# Nanobody replacements at an interface with Kribbella RidA

The target was the enamine deaminase RidA (YjgF/YER057c/UK114 family) from Kribbella.

Target sequence: MTIERSNPEGLHATPGYHHVTRVQADTLVYLAGQCPLQPSGELAPGGLEGQTAQVITNILTALESAGATPDQVVRTVIYVASSDRSDLSAVWDQVNASPIAAAFTTASTLLGVAQLGFPGQLVEIDVTAAL

Starting nanobody, numbered sequentially along the chain: QVQLVESGGGVVQPGRSLRLSCAASGSISSIDIIGWYRQAPGKQRELVASILIATGRTNYADSVKGRFTISRDNSKNTMYLQMNSLKPEDTAVYYCYAIDLGYRGTKYTQPEVYWGQGTQVTVSS

This is the structural model for those sequences.
Amino acid sequence: MTIERSNPEGLHATPGYHHVTRVQADTLVYLAGQCPLQPSGELAPGGLEGQTAQVITNILTALESAGATPDQVVRTVIYVASSDRSDLSAVWDQVNASPIAAAFTTASTLLGVAQLGFPGQLVEIDVTAAL
Amino acid sequence: QVQLVESGGGVVQPGRSLRLSCAASGSISSIDIIGWYRQAPGKQRELVASILIATGRTNYADSVKGRFTISRDNSKNTMYLQMNSLKPEDTAVYYCYAIDLGYRGTKYTQPEVYWGQGTQVTVSS
Repeated sequence: MTIERSNPEGLHATPGYHHVTRVQADTLVYLAGQCPLQPSGELAPGGLEGQTAQVITNILTALESAGATPDQVVRTVIYVASSDRSDLSAVWDQVNASPIAAAFTTASTLLGVAQLGFPGQLVEIDVTAAL
Repeated sequence: QVQLVESGGGVVQPGRSLRLSCAASGSISSIDIIGWYRQAPGKQRELVASILIATGRTNYADSVKGRFTISRDNSKNTMYLQMNSLKPEDTAVYYCYAIDLGYRGTKYTQPEVYWGQGTQVTVSS
């Protein structure tokens, strides 16, 4: 298995992710979009920051169950239910200061969206890993 | 374990102010987020205000922006909610809460949420 992360010279500097992630692997692991729900099914309290923390923990749980680690993540998409760009930056900073920071060195997308699927949901993260 | 004790609730007329306090004790060094939720009768519990301790970043519900201010006094392990220009729709039980995000150090755990017992705020003429 090889995972190569690169930033070609013709593309802008990034805040930690790589423009290109090239993968040669036997197995792809797709996580469902990870939502800020506690194991009970209740929405995590604490607004955007508390919800982001629950999503981080849920990603770790799901990756562990598949035998993957954050440095084996090859694609992320971050959805933030907000029209305020500072909320997007806050989520980006939080994931990059967390134990899953290695996952966000890969090809990554950060979006503000109007709504997410669960009532009160402010954040959702898609993760794909390779083994 | 973290214990949270609210105080400062009461009955006030519209347009008046209240200041709620939340005293924290126990293993409080592990707490990452502190704040206030409220629950009106027959409604779901909703976020009022929060602080991320590491950065001081605050969040407010739209319905309280400009009227409520969250703050804390680290020397007393106490958080405050200053509630100005109170309206009848602010009537609720107010809960102090704290969150340990669960990923300090090398091991991950579920985020842990601690709740106070609540203090009643009633805004009526």

All structures and outcomes here came from computational prediction, and none was tested experimentally.

## CDR3 and CDR1 along the target's helical surface

Introduced into the starting binder, P111D was a predicted setback for binding. P111, in CDR3, had rested against the target's helical residues Q54 and T57, and with aspartate there the model could not place the nanobody reliably. Proline offers a compact nonpolar ring and restrains the backbone, so trading it for a flexible, charged residue may have cost both fit and loop shape. The starting design remained the parent, the best design so far and the basis for the next candidate.

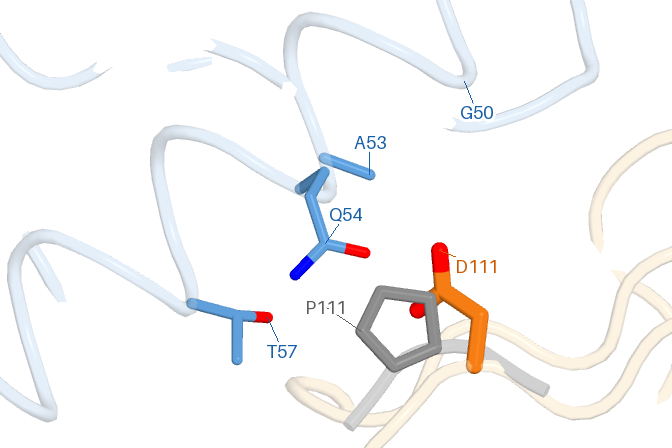
P111D near target G50, A53, Q54 and T57, with the old side chain in gray, the new one in orange and target residues in blue. Dashes in these pictures mark polar contacts in a single prediction; the text follows the consensus of the predictions, so the two can differ.

The I33R candidate was classed as reducing predicted affinity. I33, in CDR1, had leaned on the target's E49, whereas the arginine version yielded no trustworthy complex. A positive charge beside a glutamate looks attractive on paper, but a salt bridge needs room and the right geometry, and this spot probably suited a shorter, nonpolar side chain. Isoleucine stayed.

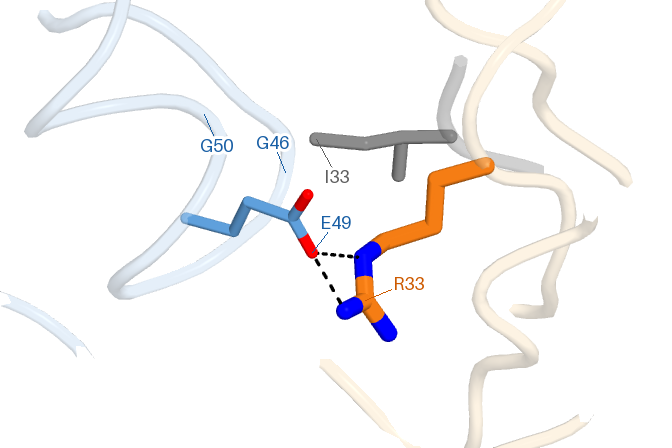
I33R with target G46, E49 and G50.

## CDR3 beside the target's loops

What V113D did to predicted binding was strengthen it. The CDR3 valine had touched only P45, in a target loop. Aspartate kept that contact and added a hydrogen bond to the target's Q38. A short carboxylate is a good acceptor for a glutamine amide, and gaining that partner without giving up P45 plausibly explained the improvement. This candidate became the parent.

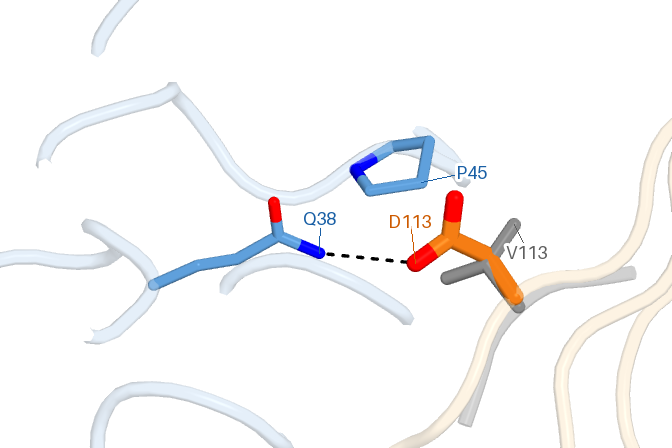
V113D with target Q38 and P45.

In the I99G variant, the binder's modelled hold on the target was much weaker. I99 was another CDR3 residue lying against the target's P45, and without its side chain no dependable binding arrangement emerged. Glycine leaves nothing to cover the proline ring and also loosens the backbone, either of which could have mattered. The replacement was dropped.

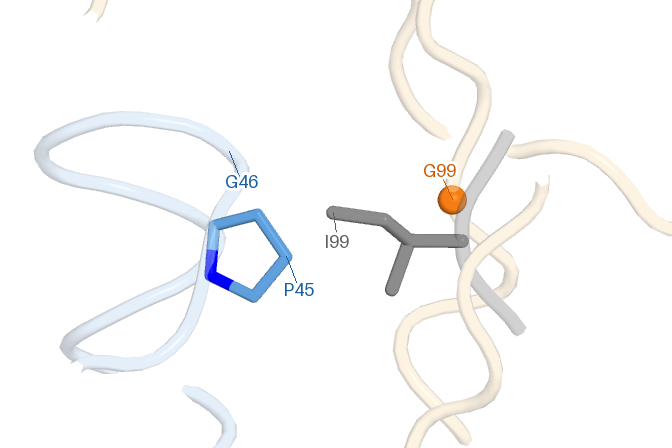
I99G with target P45 and G46.

The Y103F variant showed sharply reduced binding in the prediction. In the parent, this CDR3 tyrosine bridged the target's helical A53 and I56 and its loop residue P99. With phenylalanine, the placement of the binder became uncertain. Only a hydroxyl had been removed, and it made no hydrogen bond to the target in that parent, so the contacts did not explain the size of the loss. Tyrosine was retained.

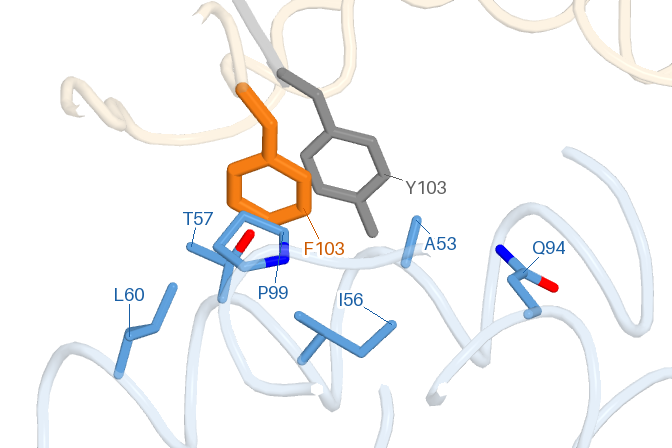
Y103F with target A53, I56, T57, L60, Q94 and P99.

For D113R, the model expected binding to fall steeply. The binder's aspartate had hydrogen-bonded to target Q38 while touching P45, and arginine left no convincing docked structure. The replacement reversed the charge and greatly lengthened the side chain. Since uncharged valine had been workable here, excess size seemed a likely part of the problem. The parent kept D113.

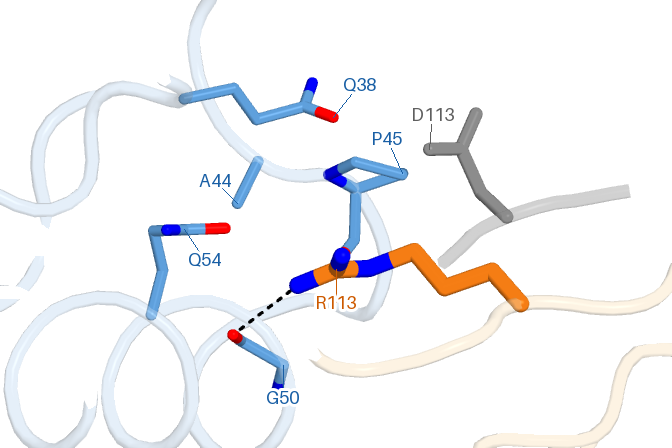
D113R with target Q38, A44, P45, G50 and Q54.

## CDR3 across the helix and its flanking loop

Introduced together, I99V, Y108W and T109L were a major setback for predicted binding. In the parent's CDR3, I99 met target P45 and T109 only grazed T57. Y108 lay across I56, T57, L60 and P99 and hydrogen-bonded to the backbone of T57. The candidate could not be positioned with any certainty. Tryptophan is bulkier than tyrosine and lacks its hydroxyl, making it a reasonable suspect, but the loss could not be assigned to any one replacement. None was carried forward.

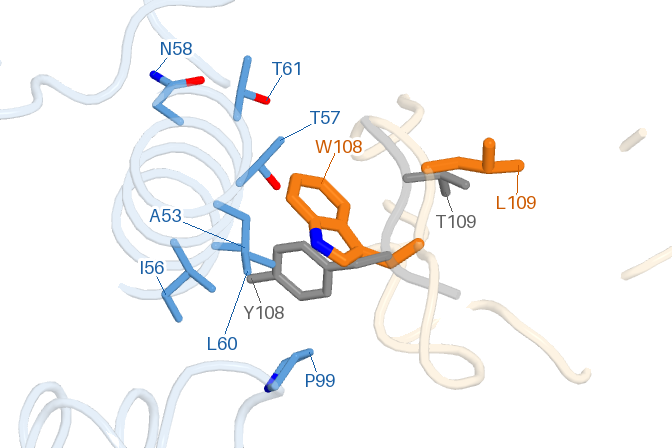
Y108W and T109L with target A53, I56, T57, N58, L60, T61 and P99.

The prediction put P111L in the affinity-reducing class. The binder's proline had nestled against target A53, Q54 and T57, and leucine produced no reliable complex. With both a charged and a hydrophobic substitute faring worse, nonpolar character alone did not appear to be enough. The ring's compact shape or its restraint of CDR3 was the likelier requirement, and proline stayed.

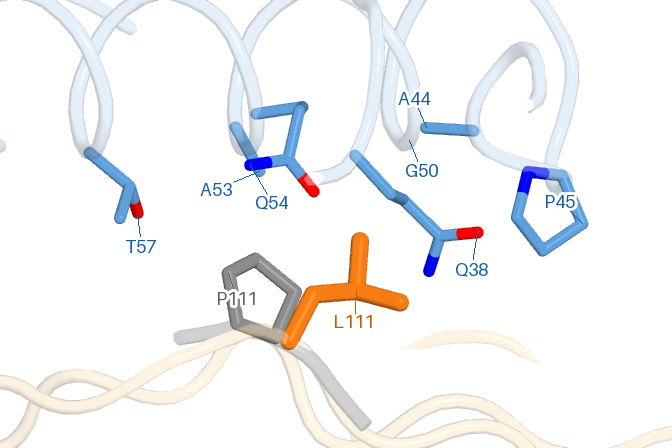
P111L with target Q38, A44, P45, G50, A53, Q54 and T57.

What D113L did to computed binding was weaken it greatly. Leucine could not reproduce the aspartate's hydrogen bond to target Q38, and the model settled on no clear arrangement. The missing bond was probably not the whole story, because valine had lacked it too. Taken with arginine, the result suggested limited room beside the target's P45. The parent was unchanged.

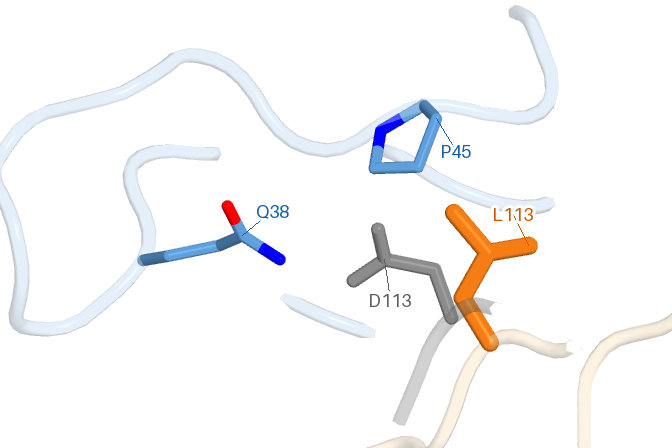
D113L with target Q38 and P45.

In the Q110L variant, the binder's predicted grip was far weaker. Q110, in CDR3, had linked two parts of the target by resting on loop residue P39 and hydrogen-bonding to helical Q54. The leucine version had no well-defined bound position. Leucine can offer nonpolar contact to a proline but cannot pair with a glutamine amide, so the polar end of Q110 was probably important. It was kept.

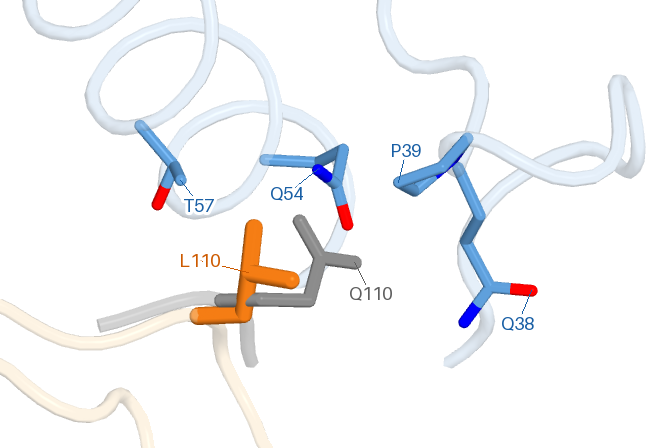
Q110L with target Q38, P39, Q54 and T57.

## Around the target's P45 and E49

The variant combining L52V and L101M showed greatly improved binding in the model. Binder position 52, in CDR2, touched target E49 both before and after, and position 101, in CDR3, likewise stayed against A53. The unchanged partners left the gain unexplained. A smaller valine and a more flexible methionine might have let the surfaces settle together better, but neither was tested alone. Both went into the new parent.

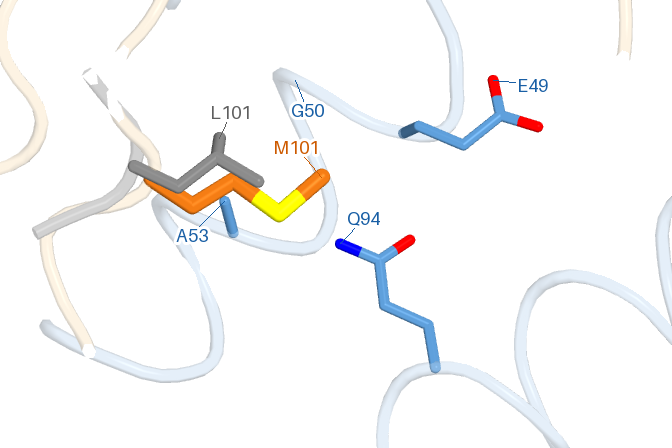
L101M with target E49, G50, A53 and Q94.

For I99M, the model expected binding to hold about level. The binder's side chain shifted from target P45 to G50, while the binder's R57 and M101 gained close contact with E49. These gains may have offset the lost proline contact. Alongside the glycine result, this suggested that position 99 needed nonpolar bulk but allowed some freedom in shape. With no clear advantage to methionine, the parent kept isoleucine.

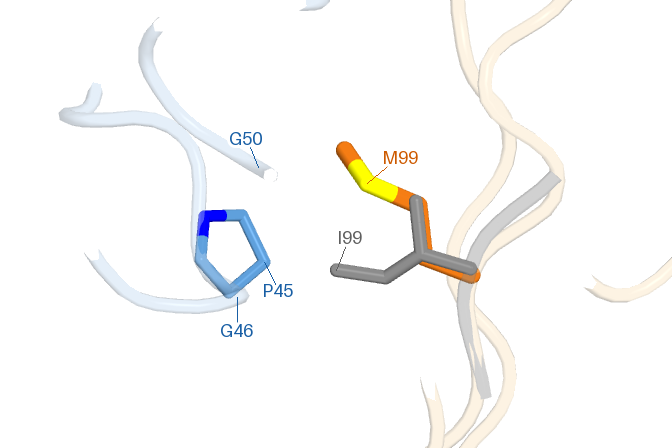
I99M with target P45, G46 and G50.

Introduced into this parent, Y97H was a large predicted setback. Y97, at the base of CDR3, had lain against target G46, whereas histidine touched P45 instead. Elsewhere in the binder, I99 lost its contact with P45 and D113 lost its hydrogen bond to Q38. A broad aromatic ring can sit close to the exposed backbone of a glycine, and the smaller, more polar ring apparently disturbed the seating of the neighbouring residues too. Tyrosine stayed.

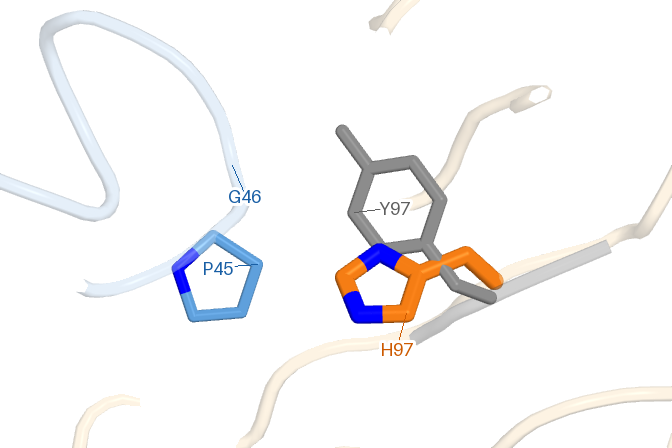
Y97H with target P45 and G46.

## CDR contacts from G46 to the target's helices and P99

The candidate carrying I33L, T109Y and D113T was classed as enhancing predicted affinity. In CDR1, leucine kept the isoleucine's contact with target E49 and also reached G46. In CDR3, Y109 merely brushed T57, as threonine had, while T113 stayed on P45 but gave up the hydrogen bond to Q38. The binder's M101 also gained contact with E49, and Y108 with T61.

Broader packing may have outweighed the lost bond, though no single replacement could be credited. The result did show that the Q38 bond was dispensable in this combination, and threonine fitted the pattern of short side chains at 113. All three replacements passed into the new parent.

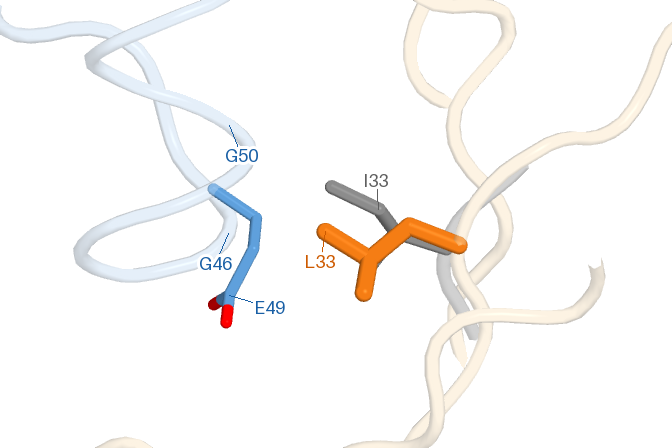
I33L with target G46, E49 and G50.

What Y97S, Y103N and G105F together did to modelled binding was weaken it severely. In the parent's CDR3, Y97 covered target G46 and G105 lay just within reach of P99. Y103 spread over A53, I56, S98 and P99, and by now also hydrogen-bonded to Q94. No credible complex was obtained for the candidate. Replacing both aromatic rings with small polar groups probably removed too much surface, consistent with the earlier sensitivity of those positions, although a bulky residue in place of glycine could also have hurt. The set was discarded.

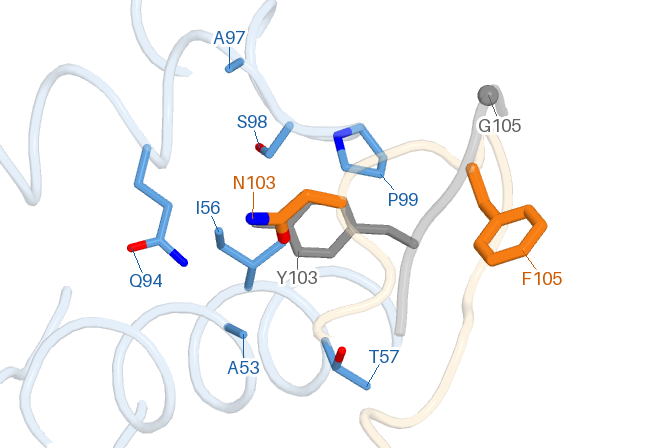
Y103N and G105F with target A53, I56, T57, Q94, A97, S98 and P99.

In the N59R variant, the binder's hold was predicted to be stronger. The CDR2 asparagine had hydrogen-bonded to target E49. Arginine formed salt bridges with both E49 and D87 and lay against L48, while the binder's Y108 gained a hydrogen bond to the backbone of L60. Arginine likely suited this spot because its long stem could meet the leucine while its charged tip spanned the acidic residues. The contrast with I33R suggested that the direction of approach to E49 mattered. This replacement was kept.

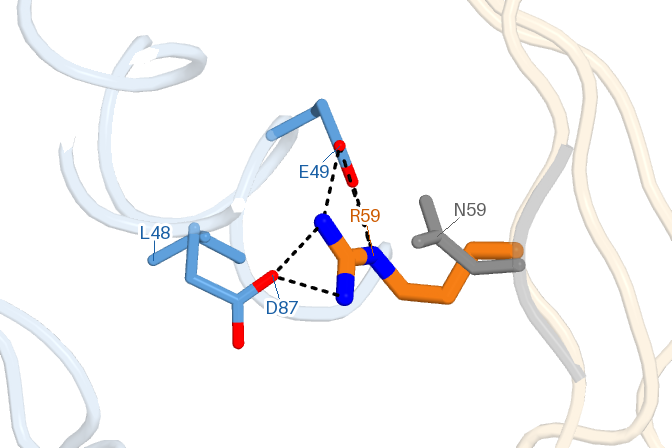
N59R with target L48, E49 and D87.

## The resulting interface

The best design overall carried I33L, L52V, N59R, L101M, T109Y and V113T, the last by way of aspartate. Its predicted binding was far better than that of the starting nanobody, and its interface was modelled with confidence.

Final sequence: QVQLVESGGGVVQPGRSLRLSCAASGSISSIDLIGWYRQAPGKQRELVASIVIATGRTRYADSVKGRFTISRDNSKNTMYLQMNSLKPEDTAVYYCYAIDMGYRGTKYYQPETYWGQGTQVTVSS

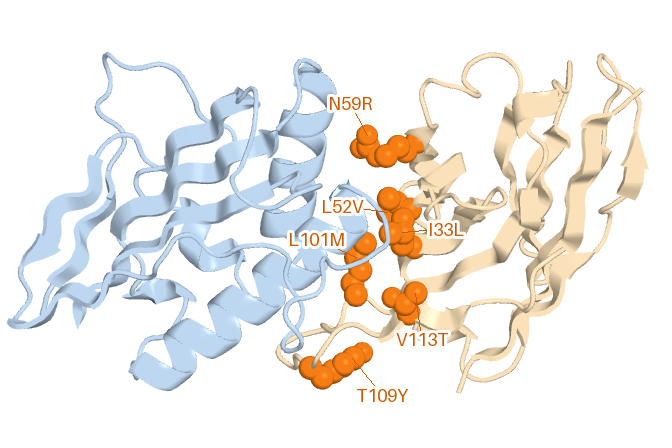
The whole final complex, with the target in pale blue, the binder in pale orange and the side chains that differ from the start as orange spheres.

At the target's P45 and G46, the predictions favored close coverage by binder Y97, a substantial nonpolar residue at 99 and a short one at 113, such as aspartate or threonine. Framework residues completed this patch, with W115 against P45 and Y37 hydrogen-bonded to the backbone of G46.

Around the target's E49 and D87, they favored positive charge delivered from CDR2, with R59 bridging both and R57 pairing with E49. Nonpolar L33, V52 and M101 lined the same region, though their individual contributions were not separated.

Along the target's helical surface, they favored keeping the binder's Y103 between A53, I56, Q94 and the S98–P99 loop, Q110 bonded to Q54, and P111 against Q54 and T57. Y108 covered T57, L60 and T61 and hydrogen-bonded to E64 and the L60 backbone, but it was never varied alone.

The predictions argued against arginine at binder position 33, histidine at 97, glycine at 99, leucine at 110, aspartate or leucine at 111, and leucine or arginine at 113. They also disfavored removing even the hydroxyl from Y103.